The surface that the binder covered on ribosomal protein S11 from Mycosphaerellaceae comprised a helical stretch, a neighbouring strand, the loop joining them and the start of the chain. The binder was an antibody Fv, with residues numbered sequentially along its heavy chain (HC) and light chain (LC). All structures and binding outcomes described here came from computational prediction, not measurement.

Target sequence: MTSPGEREKPYRLHVYATKHNTHLTFSKMVDVLLSLSAGNIGFRKAGRGSYDAAYQLGAFALKQMQEKGMLRDLHSLQVVMRGYGAGREAMTKIILGSEGRFIRNKITSVVDATRLKQGGPRSKKPRRLG

Starting design: VH: EVQLVESGGGLVQPGGSLRLSCAASGFPVRNVFIHWVRQAPGKGLEWVGWILSDLGKSDYADSVKGRFTISADTSKNTAYLQMNSLRAEDTAVYYCARFPGALDYWGQGTLVTVSS VL: DIQMTQSPSSLSASVGDRVTITCRASQDISDVLAWYQQKPGKAPKLLIYSADTLKSGVPSRFSGSGSGTDFTLTISSLQPEDFATYYCQQLLLYPYTFGQGTKVEIK

The two are predicted to dock like this:
Amino acid sequence: MTSPGEREKPYRLHVYATKHNTHLTFSKMVDVLLSLSAGNIGFRKAGRGSYDAAYQLGAFALKQMQEKGMLRDLHSLQVVMRGYGAGREAMTKIILGSEGRFIRNKITSVVDATRLKQGGPRSKKPRRLG
Amino acid sequence: EVQLVESGGGLVQPGGSLRLSCAASGFPVRNVFIHWVRQAPGKGLEWVGWILSDLGKSDYADSVKGRFTISADTSKNTAYLQMNSLRAEDTAVYYCARFPGALDYWGQGTLVTVSS
Amino acid sequence: DIQMTQSPSSLSASVGDRVTITCRASQDISDVLAWYQQKPGKAPKLLIYSADTLKSGVPSRFSGSGSGTDFTLTISSLQPEDFATYYCQQLLLYPYTFGQGTKVEIK
């Protein structure tokens, strides 16, 4: 009857993985709490799309979320994967590995949004407010 | 309304194979972790493994790794446990369970008996 | 692997008693621990997740506490329907190990 995460809007970790870059957005409902890309942690040009860049980005993002106390109220997390760049596999490894151990038991759904985003009216920027 | 139903248990000889099904309703199997947990007669609970279909990932306990495979058919909203090279110590009631937070909904279990 | 050790292995108590079951992890698991109830012939039921969060629909006489390595499940006033075996489970790192169980018998 009752599912813990279905009655309130979840926190969301959005992974946008292109061949040229990886972008991570962590939000509570419509409010962006953290938005990062491989360039933000020092990768440039072709290196921004690499597995190593995405892996370091994911590890850095999770550490930032912990240090800034963003995980304290987290009870329901939706993970959204968009695109087929190397960042998809890197973030999957992060989430399922030791770096993700404190969020993994809070994941209520994982959604592949690669095809759902094509041509849609939805904003591409997670910081927009509806 | 969340429900999980296991099926496919039975008697099988050592070295044999068996496939269990876990039919889910009330939620999409593809979006959540589905776990398998077993319980030998008169014993405690032992985690077997999980699948997360949307990421194409699974993992297993060392005791079954290489012999068991967890898969899913998202069109049927069903997960599967393929058990190969079965041993007497695999005799147990097998449960599937849904994971957010913890194993919050369980099936009723299906008995697998491995005996000559 | 993280070992989960429950105490006691079994206990007998009367209706109305306060019952305490402990679970110890072999390493720090933060609050990533669940408690389950299993009655004979039935599947386990989730009682508590995240060490202290009661699942919806579970009676308020059940409570959990602890963090790190030492965890406690408490039944404040034992009822006849609480006769069952109770398991803890760590959910921090694979394999997601269970405690060996605590059987609660009503006198």

In the starting design, which served as the first lead, the first two HC loops lay against target M81, T92, L96 and V110. The third loops of both chains met the target between R101 and T108.

## Step 1: HC L55→R

Placed in the current lead, HC L55→R seemed highly unfavorable to predicted binding and was dropped. In CDR-H2, the leucine had nestled against target M81, T92 and V110, whereas the arginine variant could not be placed reliably on the target. This largely nonpolar patch was probably a poor home for a long, charged side chain.

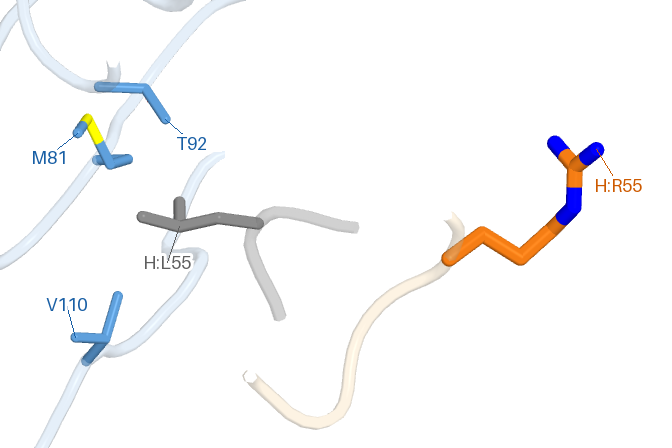
HC L55→R is overlaid on the earlier pose, with the old side chain gray, the new one orange and target M81, T92 and V110 blue. Here and below, any dashes link polar atoms that lie close in one sampled model; the text goes by what most predictions agree on, which may be fewer bonds.

## Step 2: HC G101→D

Engineered into the current lead, HC G101→D loosened modelled binding and was not kept. The aspartate preserved this CDR-H3 position's backbone hydrogen bond with target N105 and added a salt bridge to target K106. Other contacts shifted, with LC V32 moving from target N105 to F102 and LC Y49 leaving target P4. The new charge pair may not have repaid the cost of desolvating a carboxylate or losing glycine's backbone freedom.

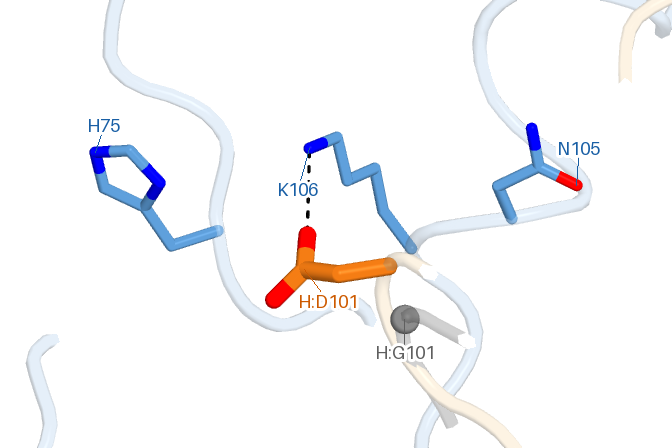
HC G101→D is shown with target H75, N105 and K106.

## Step 3: HC W50→I

On HC W50→I, the computed verdict was strongly unfavorable, and the tryptophan stayed. Its ring, in CDR-H2, had rested on target L96; with isoleucine, no dependable binding arrangement emerged. Since both residues are hydrophobic, the breadth and reach of the indole probably mattered.

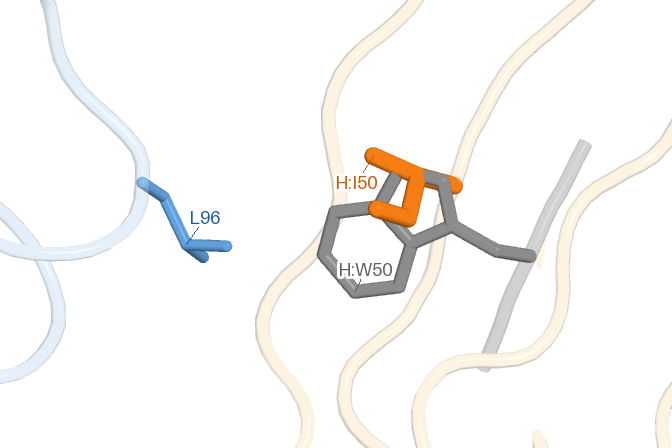
HC W50→I is shown with target L96.

## Step 4: HC F33→L

For HC F33→L, the model expected binding to fall sharply, and the swap was discarded. The CDR-H1 phenylalanine had lain against target L96 and R104, while the leucine variant's position on the target was uncertain. A smaller, branched side chain presumably could not replace the flat aromatic face.

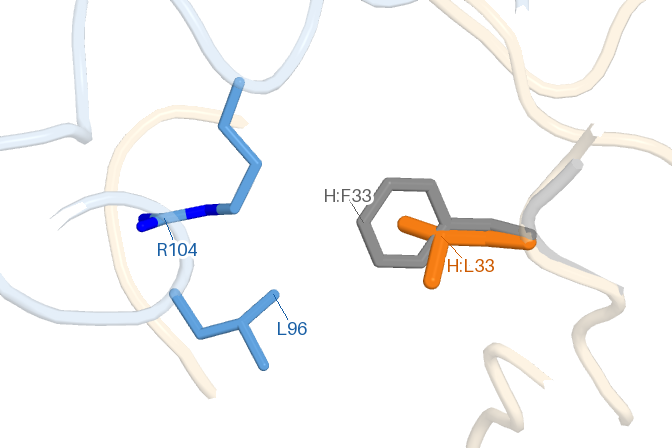
HC F33→L is overlaid on the earlier pose beside target L96 and R104.

## Step 5: HC P100→Q

After HC P100→Q, the modelled interface was plausibly less stable, so the proline remained. Glutamine maintained the contact with target T108 and added a hydrogen bond to its backbone. The contacts alone did not explain the decline, though proline's ring may have held CDR-H3 in a shape suited to the target.

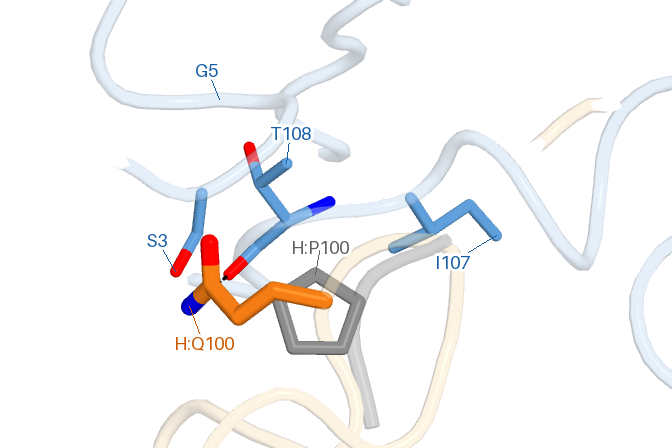
HC P100→Q appears among target S3, G5, I107 and T108.

## Step 6: LC L91→S

Under LC L91→S, predicted affinity held about steady, and the current lead was unchanged. Both leucine and serine only grazed target N105 from this CDR-L3 position, suggesting that the leucine had contributed little. A hydrogen bond from LC Y96 to target R104 disappeared without evident cost.

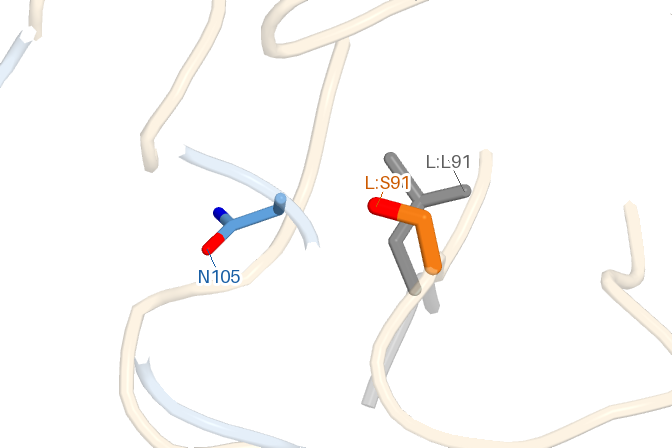
LC L91→S is shown with target N105.

## Step 7: LC Y94→F

In the current lead, LC Y94→F appeared favorable to predicted binding and was carried forward. Either ring lay against target R104, the swap removing only a hydroxyl. Elsewhere, HC Y105 gained contact with target S3 and LC V32 lost contact with target N105. These shifts offered no clear explanation, although the hydroxyl may have been costly to bury.

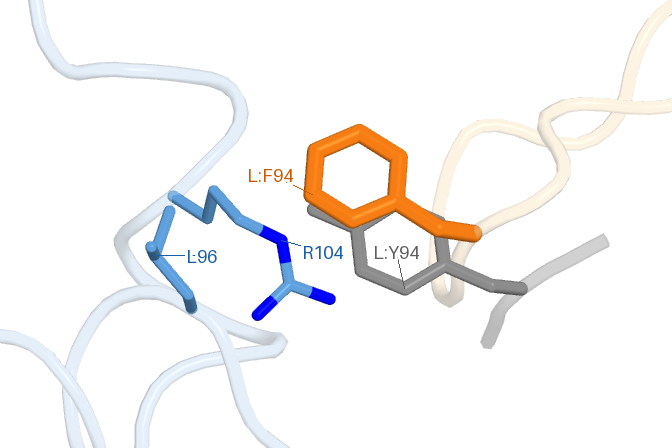
LC Y94→F is shown with target L96 and R104.

## Step 8: LC L91→K

Introduced alongside LC F94, LC L91→K tightened modelled binding and joined the current lead. Lysine settled against target N105, which leucine had only brushed. Meanwhile, HC F99 lost contact with that asparagine, and HC D104 with target S3 and P4. Given the neutral result with serine, lysine's advantage plausibly came from reaching farther than either shorter residue; no salt bridge from it was seen.

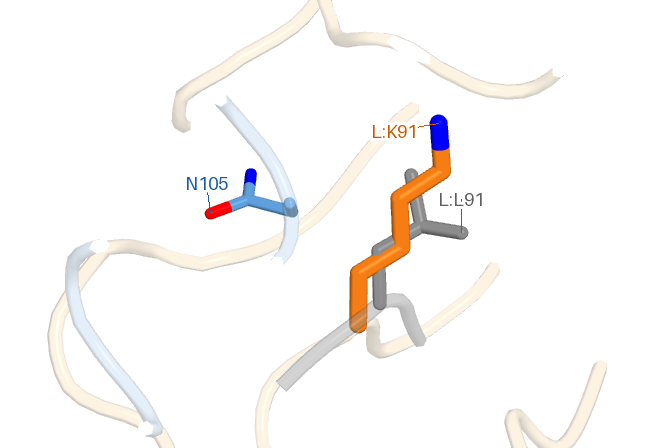
LC L91→K appears beside target N105.

## Step 9: HC D54→L

The predicted verdict on HC D54→L was strongly favorable, and the swap was adopted. Aspartate had formed a hydrogen bond to the backbone of target D112, whereas leucine lay along the strand at V110, V111 and D112. HC V32 also gained contact with target S109, and HC A102 with target E6. The swap probably extended the nonpolar surface of HC L52 and L55, and it may also have relieved repulsion between the two aspartates.

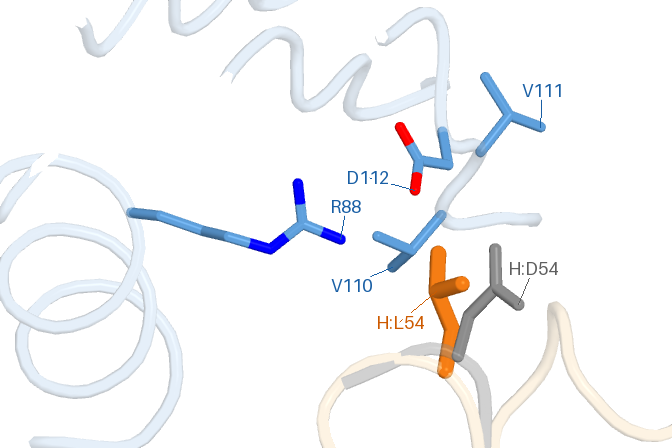
HC D54→L is shown with target R88, V110, V111 and D112.

## Step 10: LC S56→H

With LC S56→H, binding was expected to hold, and the serine was retained. From CDR-L2, it had made hydrogen bonds with target M1 and E6 and touched T2 and S3, while histidine found no lasting partner. That these contacts could vanish so cheaply suggested that they added little, perhaps because the target's N-terminus was mobile.

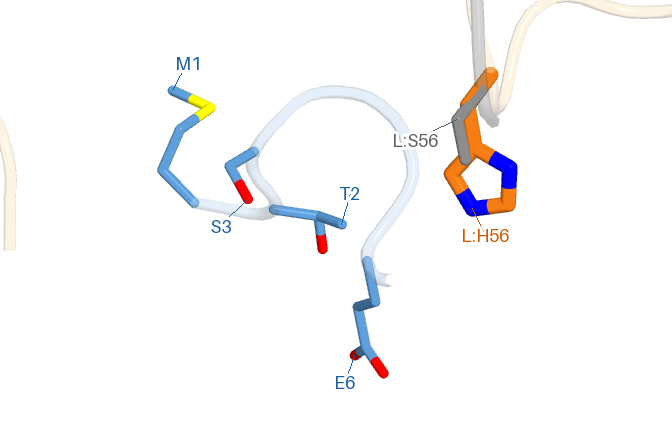
LC S56→H appears with target M1, T2, S3 and E6.

## Step 11: LC L54→W

The computed interface after LC L54→W was plausibly as stable as before, and the swap was not taken up. Leucine had skimmed target S3 and E6. Tryptophan leaned on target M1 and used its backbone to hydrogen-bond with target R7, while HC A102 lost contact with target E6. Extra bulk near the N-terminus apparently just traded one peripheral contact for another.

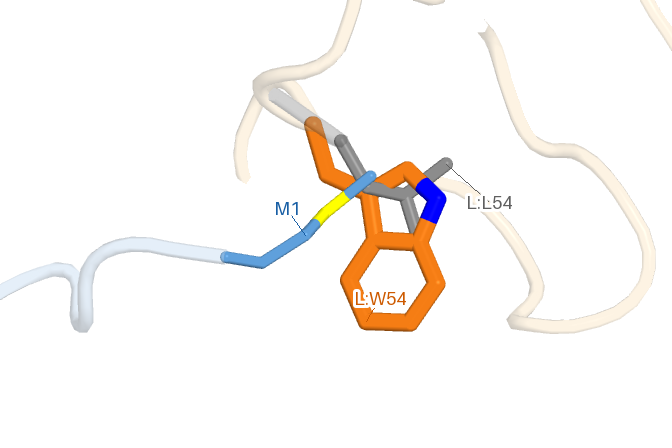
LC L54→W is shown with target M1.

## Step 12: LC L93→F

Under LC L93→F, modelled affinity stayed roughly level, leaving the current lead in place. Both side chains rested against target R101, and HC V32 lost its contact with target S109. Leucine seemingly already supplied the surface that this arginine could use.

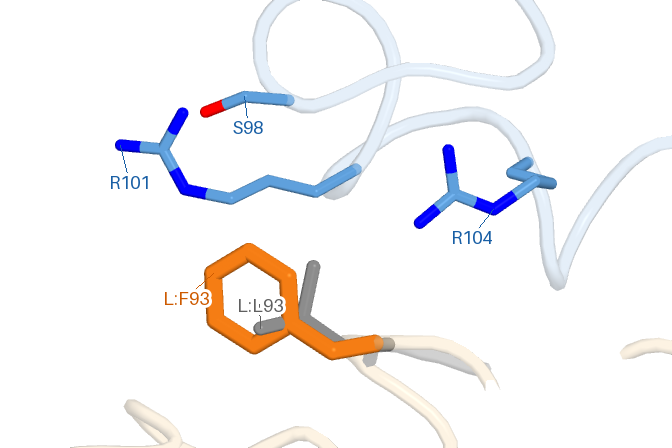
LC L93→F appears with target S98, R101 and R104.

## Step 13: HC L55→T

Placed in the current lead, HC L55→T looked highly unfavorable to predicted binding and was rejected. Leucine had still bridged target M81, T92 and V110, but threonine yielded no trustworthy complex. With both a long charged residue and a short polar one faring badly, the site probably required leucine's combination of size and hydrophobicity.

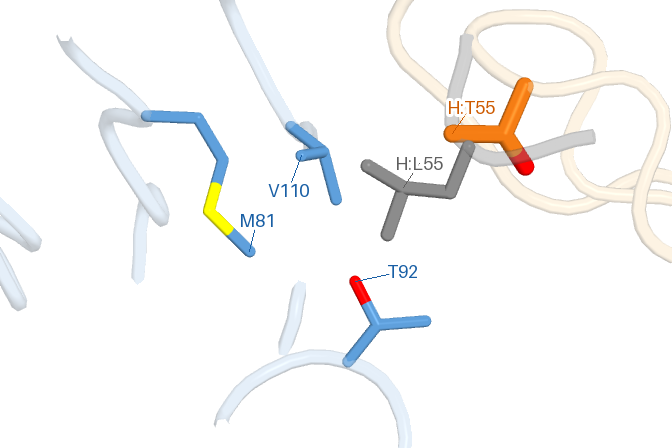
HC L55→T is overlaid on the earlier pose beside target M81, T92 and V110.

## Step 14: HC F33→P

For HC F33→P, the model anticipated a steep fall in binding, and the phenylalanine was kept. Its contact with target L96 gave way to a glancing approach by proline to target I107 and T108, and the binder shifted. LC S50 gained a hydrogen bond to target H75, but HC V32, R98 and P100 lost contacts with target S109, T108 and I107, respectively. As with leucine, loss of the aromatic ring was a likely cause, and proline may also have distorted CDR-H1.

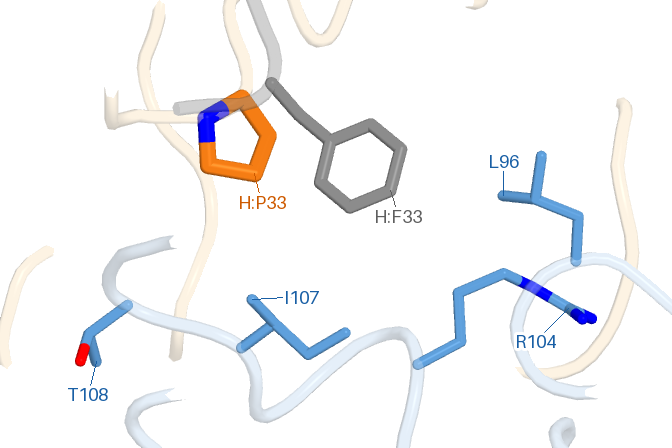
HC F33→P is shown with target L96, R104, I107 and T108.

## The resulting design

The best design carried LC Y94→F + LC L91→K + HC D54→L and was predicted to bind far better than the starting design, with a confidently modelled interface.

Final design: VH: EVQLVESGGGLVQPGGSLRLSCAASGFPVRNVFIHWVRQAPGKGLEWVGWILSLLGKSDYADSVKGRFTISADTSKNTAYLQMNSLRAEDTAVYYCARFPGALDYWGQGTLVTVSS VL: DIQMTQSPSSLSASVGDRVTITCRASQDISDVLAWYQQKPGKAPKLLIYSADTLKSGVPSRFSGSGSGTDFTLTISSLQPEDFATYYCQQKLLFPYTFGQGTKVEIK

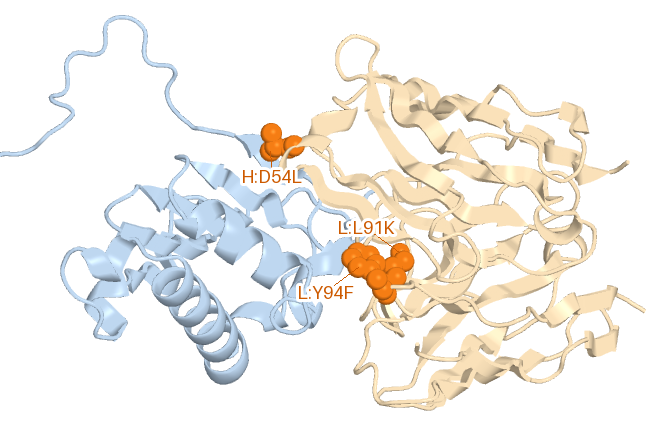
The whole final complex is shown with the target pale blue, the binder pale orange and the side chains that differ from the start as orange spheres.

The predictions favored a binder built around a hydrophobic HC surface: aromatic rings at HC 33 and 50 against target L96, leucine at HC 55 against target M81, T92 and V110, and leucine in place of aspartate at HC 54 along the target strand. In CDR-H3 they favored keeping P100 and G101, even over residues that added a hydrogen bond or salt bridge. In CDR-L3 they preferred a long lysine at LC 91 to reach target N105 and a ring without a hydroxyl at LC 94 beside target R104, while LC 54, 56 and 93 tolerated the swaps tried without benefit. Above all, they argued against replacing the aromatics at HC 33 and 50 with smaller side chains, or putting a polar or charged residue at HC 55.